Researcher: What surface does this antibody Fv cover on its target, the bacterial large ribosomal subunit protein uL29?

The target is: MKTNELRNLTTAEIEQKTKSLKEELFNLRFQLATGQLDNPTRIREVRKNIARAKTVLRERELGINNG

The starting design is: VH: EVQLVQSGAEVKKPGSSVKVSCKASGGTSRDSVISWVRQAPGQGLEWMGVILSSFDFTDYAQKFQGRVTITADESTSTAYMELSSLRSEDTAVYYCARMSTTPNGKFFGYWGQGTLVTVSS VL: NFMLTQPHSVSESPGKTVTISCTRSSGSIGSSHVQWYQQRPGSAPTTVIYRNNNRLSGVPDRFSGSIDSSSNSASLTISGLKTEDEADYYCQSDDTSLYEMVFGGGTKLTVL

In silico complex, binder last:
Amino acid sequence: MKTNELRNLTTAEIEQKTKSLKEELFNLRFQLATGQLDNPTRIREVRKNIARAKTVLRERELGINNG
Amino acid sequence: EVQLVQSGAEVKKPGSSVKVSCKASGGTSRDSVISWVRQAPGQGLEWMGVILSSFDFTDYAQKFQGRVTITADESTSTAYMELSSLRSEDTAVYYCARMSTTPNGKFFGYWGQGTLVTVSS
Amino acid sequence: NFMLTQPHSVSESPGKTVTISCTRSSGSIGSSHVQWYQQRPGSAPTTVIYRNNNRLSGVPDRFSGSIDSSSNSASLTISGLKTEDEADYYCQSDDTSLYEMVFGGGTKLTVL
Repeated sequence: MKTNELRNLTTAEIEQKTKSLKEELFNLRFQLATGQLDNPTRIREVRKNIARAKTVLRERELGINNG
Repeated sequence: EVQLVQSGAEVKKPGSSVKVSCKASGGTSRDSVISWVRQAPGQGLEWMGVILSSFDFTDYAQKFQGRVTITADESTSTAYMELSSLRSEDTAVYYCARMSTTPNGKFFGYWGQGTLVTVSS
Repeated sequence: NFMLTQPHSVSESPGKTVTISCTRSSGSIGSSHVQWYQQRPGSAPTTVIYRNNNRLSGVPDRFSGSIDSSSNSASLTISGLKTEDEADYYCQSDDTSLYEMVFGGGTKLTVL
């Protein structure tokens, strides 16, 4: 999901998506640590999407990029 | 071949803390994944927690949450498990184990030799 | 959370086949992979089977693992039993709802 796609969501929607991504990230890390997960590629993707979501939330907090 | 070498046996008083080390040797330069498992005398294996240092992740069994801290030092290939507020029921052999796969799907299942921790007055 | 139940002990003669069961109390046995560990007296555990049915390098092919969804269990089978197989055997799986590894209670194998 790209940063511009996130900007079409409400702040509450972005916060909920971020919570879901953090839950997925924790689960993927546990699966990797216990040998259940073969490929960490999704972990890196989820980390990127969390970072993008935090960027948009930070912009709204500062009043940047409302349109 | 990976070897996991743990620190020596310890005798502790109730209420104190213990810190057990686990050093990987044999050229492990990949993601460090260390679980800690204990075994009380005559009992089975009990998982305590895990560290996956490459992804900045730790997770603890609910039973030990708040008393256990697992850390790693990648420069020395050493993991640590610290258990605080020791009680007599914490007397056990503590094992470290490497319990994860490589990117190509190979599984490593190496265990340290164990560290006896005795908690007595 | 769930428990993994193993028989306390099993015994069998050299050359025979033994099967050690590992029954999951709730949720599906297929929800997470099952590992098997061997622990000889006075020694650390060693991994025998990972991901249900894969032998660790160096483990004899007379060791095998399987899953039975109808009984919600995993099994470790040792054929051509040898006296050196006398050990405690533990199954292990993951509880992804609690993010915990779960061990079975262990089975003492005696080779008579």

Modeller: It covers a helical stretch from F26 to T34, the following loop with G35, Q36 and D38, and part of the next helix. Target residues carry no prefix, while H: and L: mark the binder's heavy and light chains, each numbered sequentially. Every structure and binding effect here is computed, not measured.

Researcher: The first trial is V to T at position H:33. Does it make a weaker binder?

Modeller: No, a stronger one is predicted. Both side chains rest against A33 from CDR-H1, and threonine adds a hydroxyl at similar size. L:H33 and L:D94 each lose a hydrogen bond to Q36, so the contacts don't explain the gain. This variant becomes the parent, the best design so far, on which trials build.

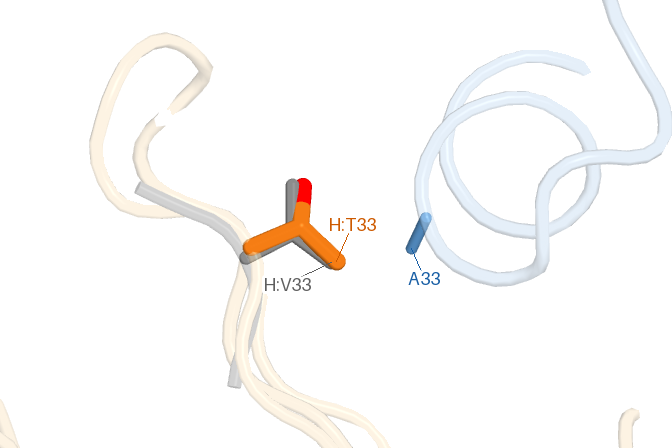
V to T at H:33 beside A33, with the old side chain gray, the new one orange and target residues blue. Each close-up shows one of several predicted models, with close polar atoms joined by dashes; only those that persist from model to model count as bonds in the text.

Researcher: Do V to G at H:50 and D to S at H:59 together do anything to binding?

Modeller: Yes, they weaken predicted binding. In CDR-H2, H:V50 sits against A33, while H:D59 grazes F26 and F30. The variant can't be placed reliably. Glycine may leave a hollow beside A33, but either substitution could be responsible.

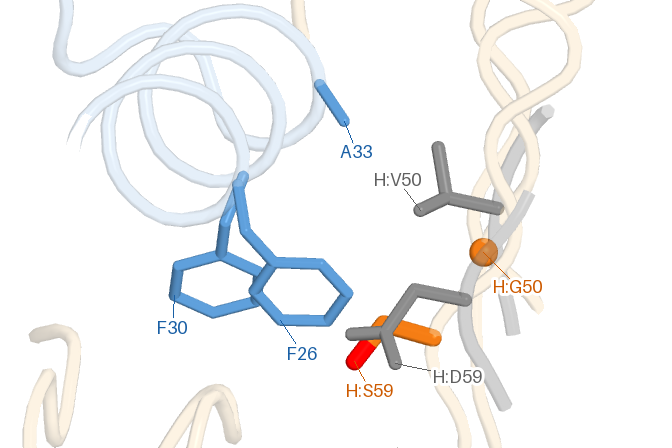
V to G at H:50 and D to S at H:59, with F26, F30 and A33.

Researcher: F to M at H:55 with T to N at L:96: stronger or weaker?

Modeller: Far weaker, as modelled. The parent's H:F55 ring nestles against L32, P40 and I43, whereas L:T96 hardly reaches N27. The new contacts are uncertain. Flexible methionine may fill that hydrophobic patch less well, though its effect isn't isolated.

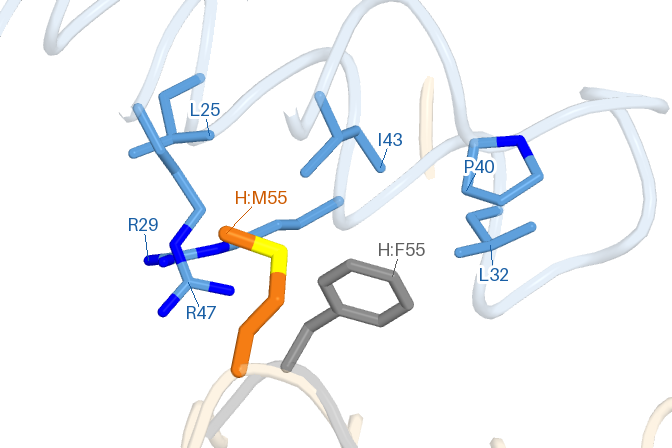
F to M at H:55, overlaid on the parent's pose, near R29, L32, P40 and I43.

Researcher: Is Y to N at L:99 an improvement over the parent?

Modeller: No, it's a predicted step backward. This CDR-L3 tyrosine covers F26, N27 and F30. No dependable pose emerges for asparagine, but a small polar amide is probably a poor partner for those phenylalanines.

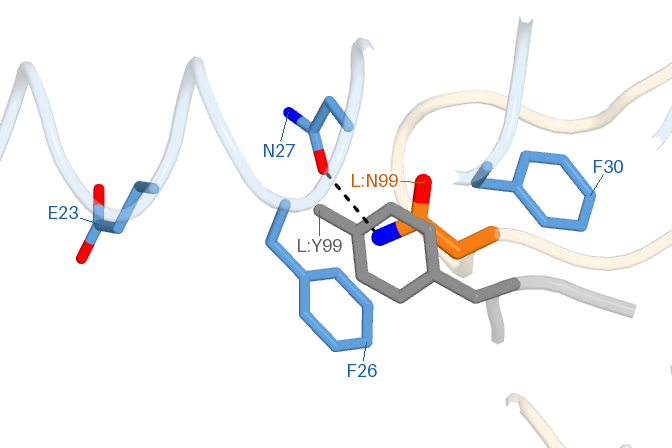
Y to N at L:99, with E23, F26, N27 and F30.

Researcher: Does D to G at L:95 strengthen the hold on the target?

Modeller: No, computed binding gets much weaker. L:D95 only brushes F30, and the variant's placement is unresolved, so contacts offer little explanation. Glycine might loosen CDR-L3.

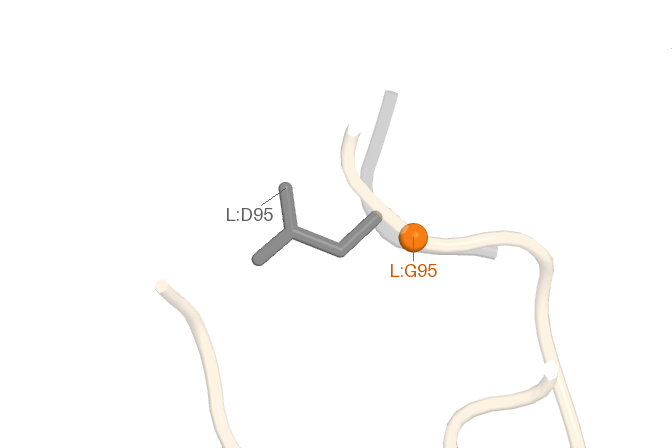
D to G at L:95, overlaid on the parent's pose, with no target residue close enough to draw.

Researcher: Does F to S at H:57 weaken the interaction?

Modeller: Yes, severely, in the prediction. This CDR-H2 ring lies against F26, R29, F30 and A33. The variant has no trustworthy pose, but serine is presumably too small and polar to cover that helix face.

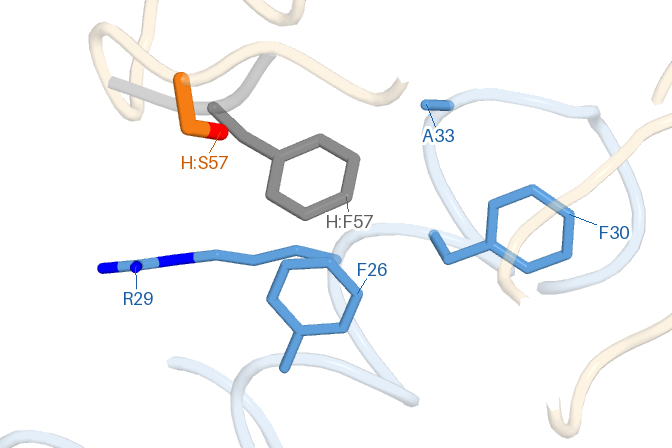
F to S at H:57, overlaid on the parent's pose, with F26, R29, F30 and A33.

Researcher: Does Y to V at L:99 make this a weaker binder?

Modeller: Yes, a far weaker one is expected. Where valine would sit is unclear. Since asparagine also falls short, I infer that covering F26, N27 and F30 takes a ring's reach, and hydrophobicity alone isn't enough.

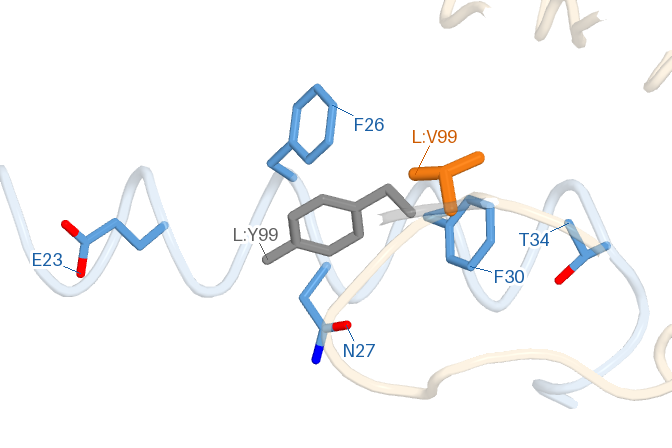
Y to V at L:99, overlaid on the parent's pose, near F26, N27 and F30.

Researcher: Does E to R at L:100 affect binding at all?

Modeller: Yes, predicted binding drops sharply. The glutamate only skims F30, and the arginine can't be located with confidence, so contacts don't account for it. Reversing the charge may disturb CDR-L3.

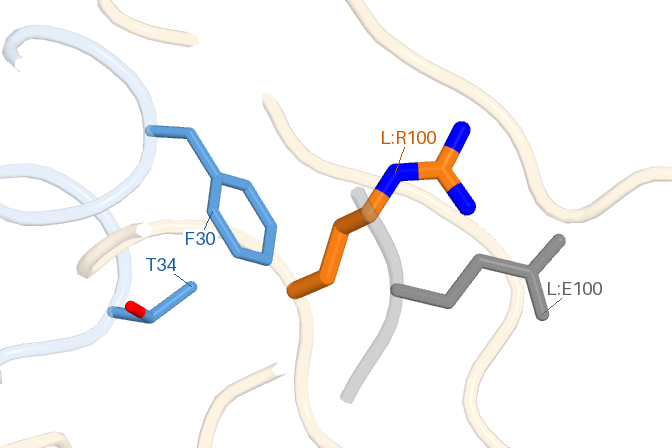
E to R at L:100, overlaid on the parent's pose, with F30 and T34.

Researcher: Which word fits T to Y at L:96, stronger or weaker?

Modeller: Stronger, by prediction, and it becomes the parent. Threonine scarcely meets N27, whereas tyrosine lies against F30 and Q31, probably burying more of the helix. Elsewhere, H:T33 gains a hydrogen bond to the A33 backbone, and L:R51 loses one to the L37 backbone.

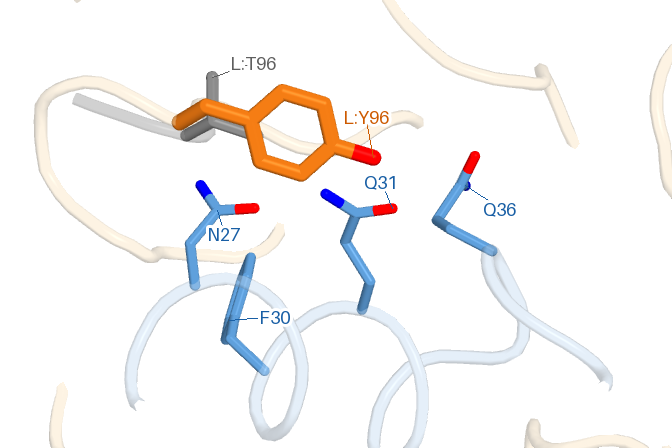
T to Y at L:96, with N27, F30, Q31 and Q36.

Researcher: Is F to H at H:57 plus D to Y at L:94 an improvement?

Modeller: No, it's modelled as a large step backward. H:F57 spans the helix face, and L:D94 contacts F30, T34 and Q36, hydrogen bonding to T34. The variant's arrangement is uncertain. Histidine may be too polar or tyrosine too bulky, and this trial can't separate them.

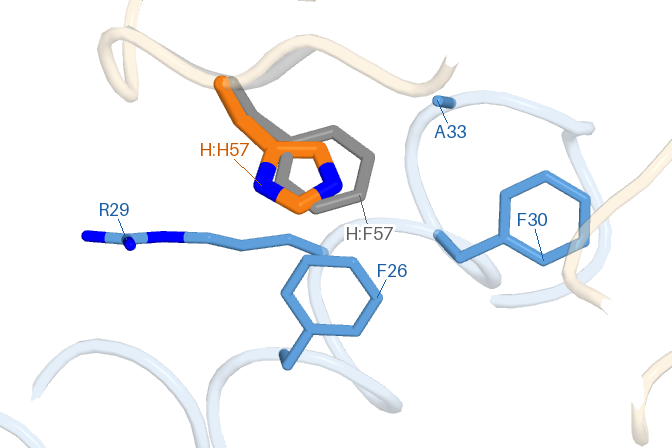
F to H at H:57, with F26, R29, F30 and A33.

Researcher: With L:Y96 now present, does Y to N at L:99 strengthen the hold?

Modeller: No, predicted binding again weakens. Asparagine still meets F26 and F30 but loses tyrosine's contact with N27, which fits a need for a broader side chain.

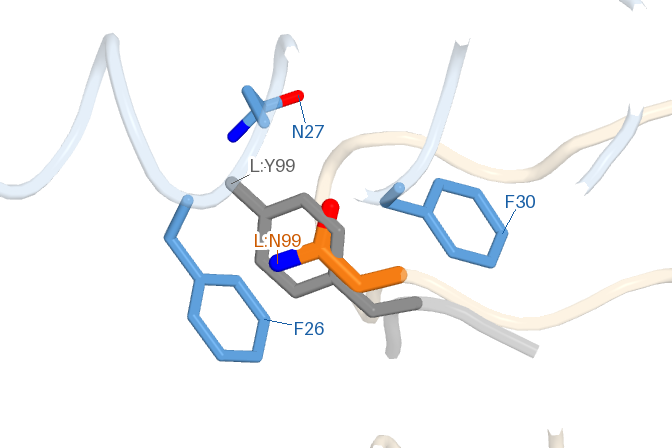
Y to N at L:99, with F26, N27 and F30.

Researcher: Do R to Y at L:51 and Y to F at L:99 weaken the interaction?

Modeller: Yes, the computed loss is large. In CDR-L2, L:R51 forms a salt bridge with D38 and a hydrogen bond to the G35 backbone. Phenylalanine preserves the ring at L:99, so I suspect the lost charge. Without a reliable pose or separate variants, though, the missing hydroxyl could also matter.

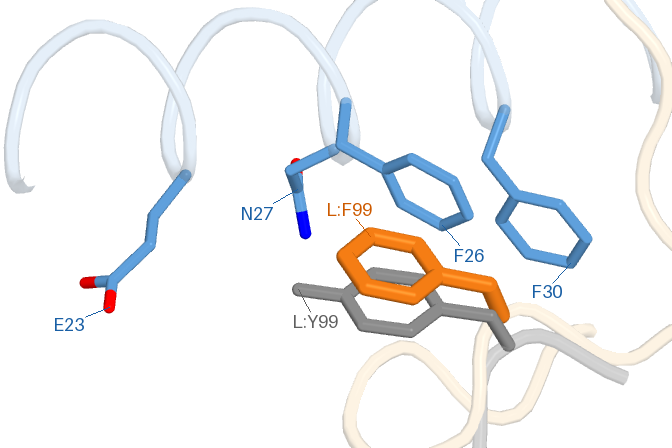
Y to F at L:99, overlaid on the parent's pose, near F26, N27 and F30.

Researcher: Does D to V at L:94 give a weaker binder?

Modeller: No, a stronger one in the prediction, and it is carried forward. Valine keeps the contacts with F30, T34 and Q36 but gives up the hydrogen bond to T34. Burying a compact nonpolar group probably costs less than burying a charge. H:M99 also gains packing against T34 and G35, and H:K106 against D38, while H:T33 loses its hydrogen bond to A33.

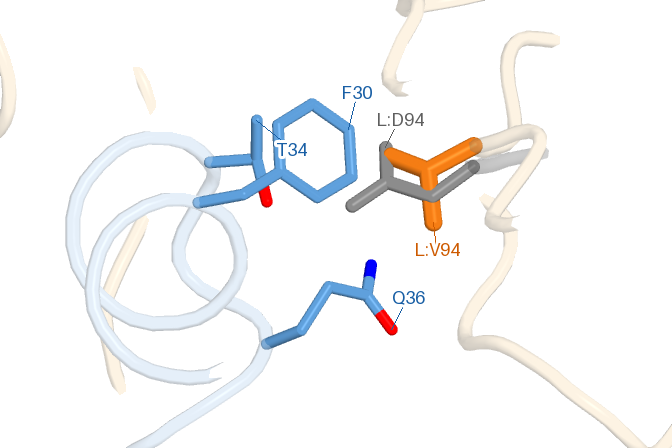
D to V at L:94, with F30, T34 and Q36.

Researcher: Do K to R at H:106 and H to F at L:33 change binding?

Modeller: Yes, they strengthen modelled binding, and both join the parent. In CDR-H3, lysine touches L32, G35 and D38. Arginine keeps L32 and D38 and adds a hydrogen bond to the L32 backbone. In CDR-L1, phenylalanine retains histidine's packing and backbone hydrogen bond with Q36. H:L52 also picks up R29. The added bond may help, but neither substitution can be credited alone.

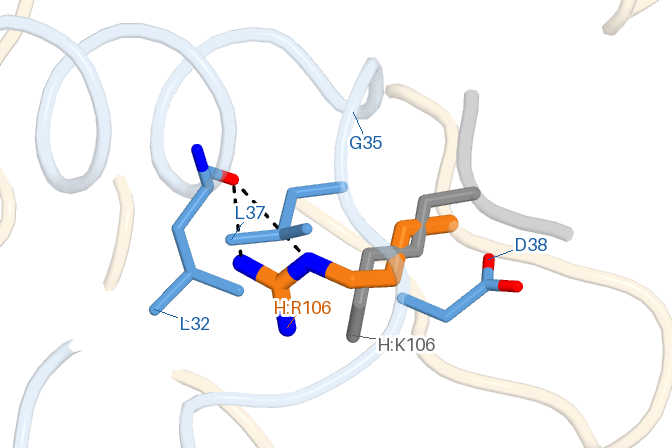
K to R at H:106, with L32, G35, L37 and D38.

Researcher: R to W at H:106: stronger or weaker?

Modeller: Much weaker, as predicted. Tryptophan loses the bond to L32 and only glances off G35, L37 and D38. L:Y96 gains contact with Q36, but H:L52 loses R29 and L:V94 loses T34. A flexible, positive side chain seems better suited beside acidic D38.

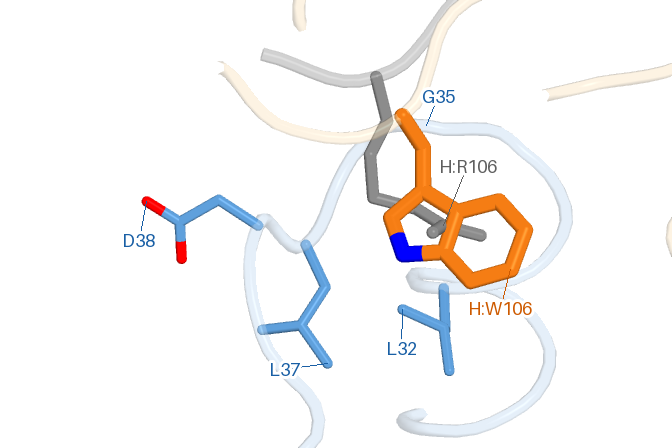
R to W at H:106, with L32, G35, L37 and D38.

Researcher: Which design comes out best overall?

Modeller: The one carrying H:T33, H:R106, L:F33, L:V94 and L:Y96. It is predicted to bind far better than the start, with moderate confidence in its interface.

Its sequence is: VH: EVQLVQSGAEVKKPGSSVKVSCKASGGTSRDSTISWVRQAPGQGLEWMGVILSSFDFTDYAQKFQGRVTITADESTSTAYMELSSLRSEDTAVYYCARMSTTPNGRFFGYWGQGTLVTVSS VL: NFMLTQPHSVSESPGKTVTISCTRSSGSIGSSFVQWYQQRPGSAPTTVIYRNNNRLSGVPDRFSGSIDSSSNSASLTISGLKTEDEADYYCQSVDYSLYEMVFGGGTKLTVL

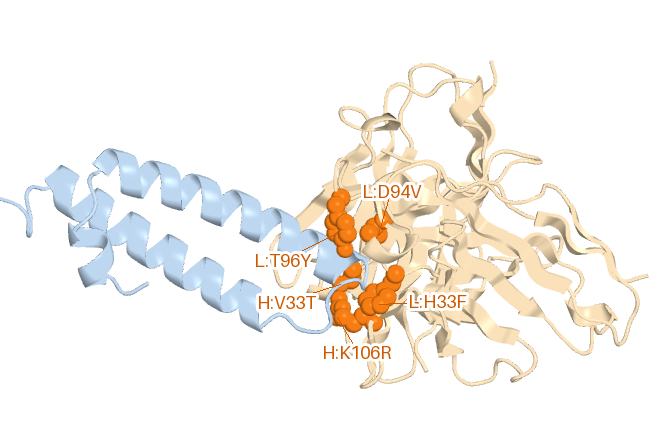
The whole final complex, with the target pale blue, the binder pale orange and side chains that differ from the start as orange spheres.

Researcher: So what does this target want from a binder?

Modeller: The predictions favor aromatic rings over the helices: H:F57, L:Y99 and L:Y96 around F30, and probably H:F55 against L32, P40 and I43. They favor compact side chains nearby, with threonine at H:33 against A33 and nonpolar valine at L:94 against T34. Along the loop, they point to positive residues near D38, at H:106 and probably L:51, with a ring at L:33 beside Q36.

They disfavor shrinking the rings at H:57 or L:99 and putting tryptophan at H:106. They also disfavor glycine at L:95 and arginine at L:100, even though the acidic residues there make little contact with the target.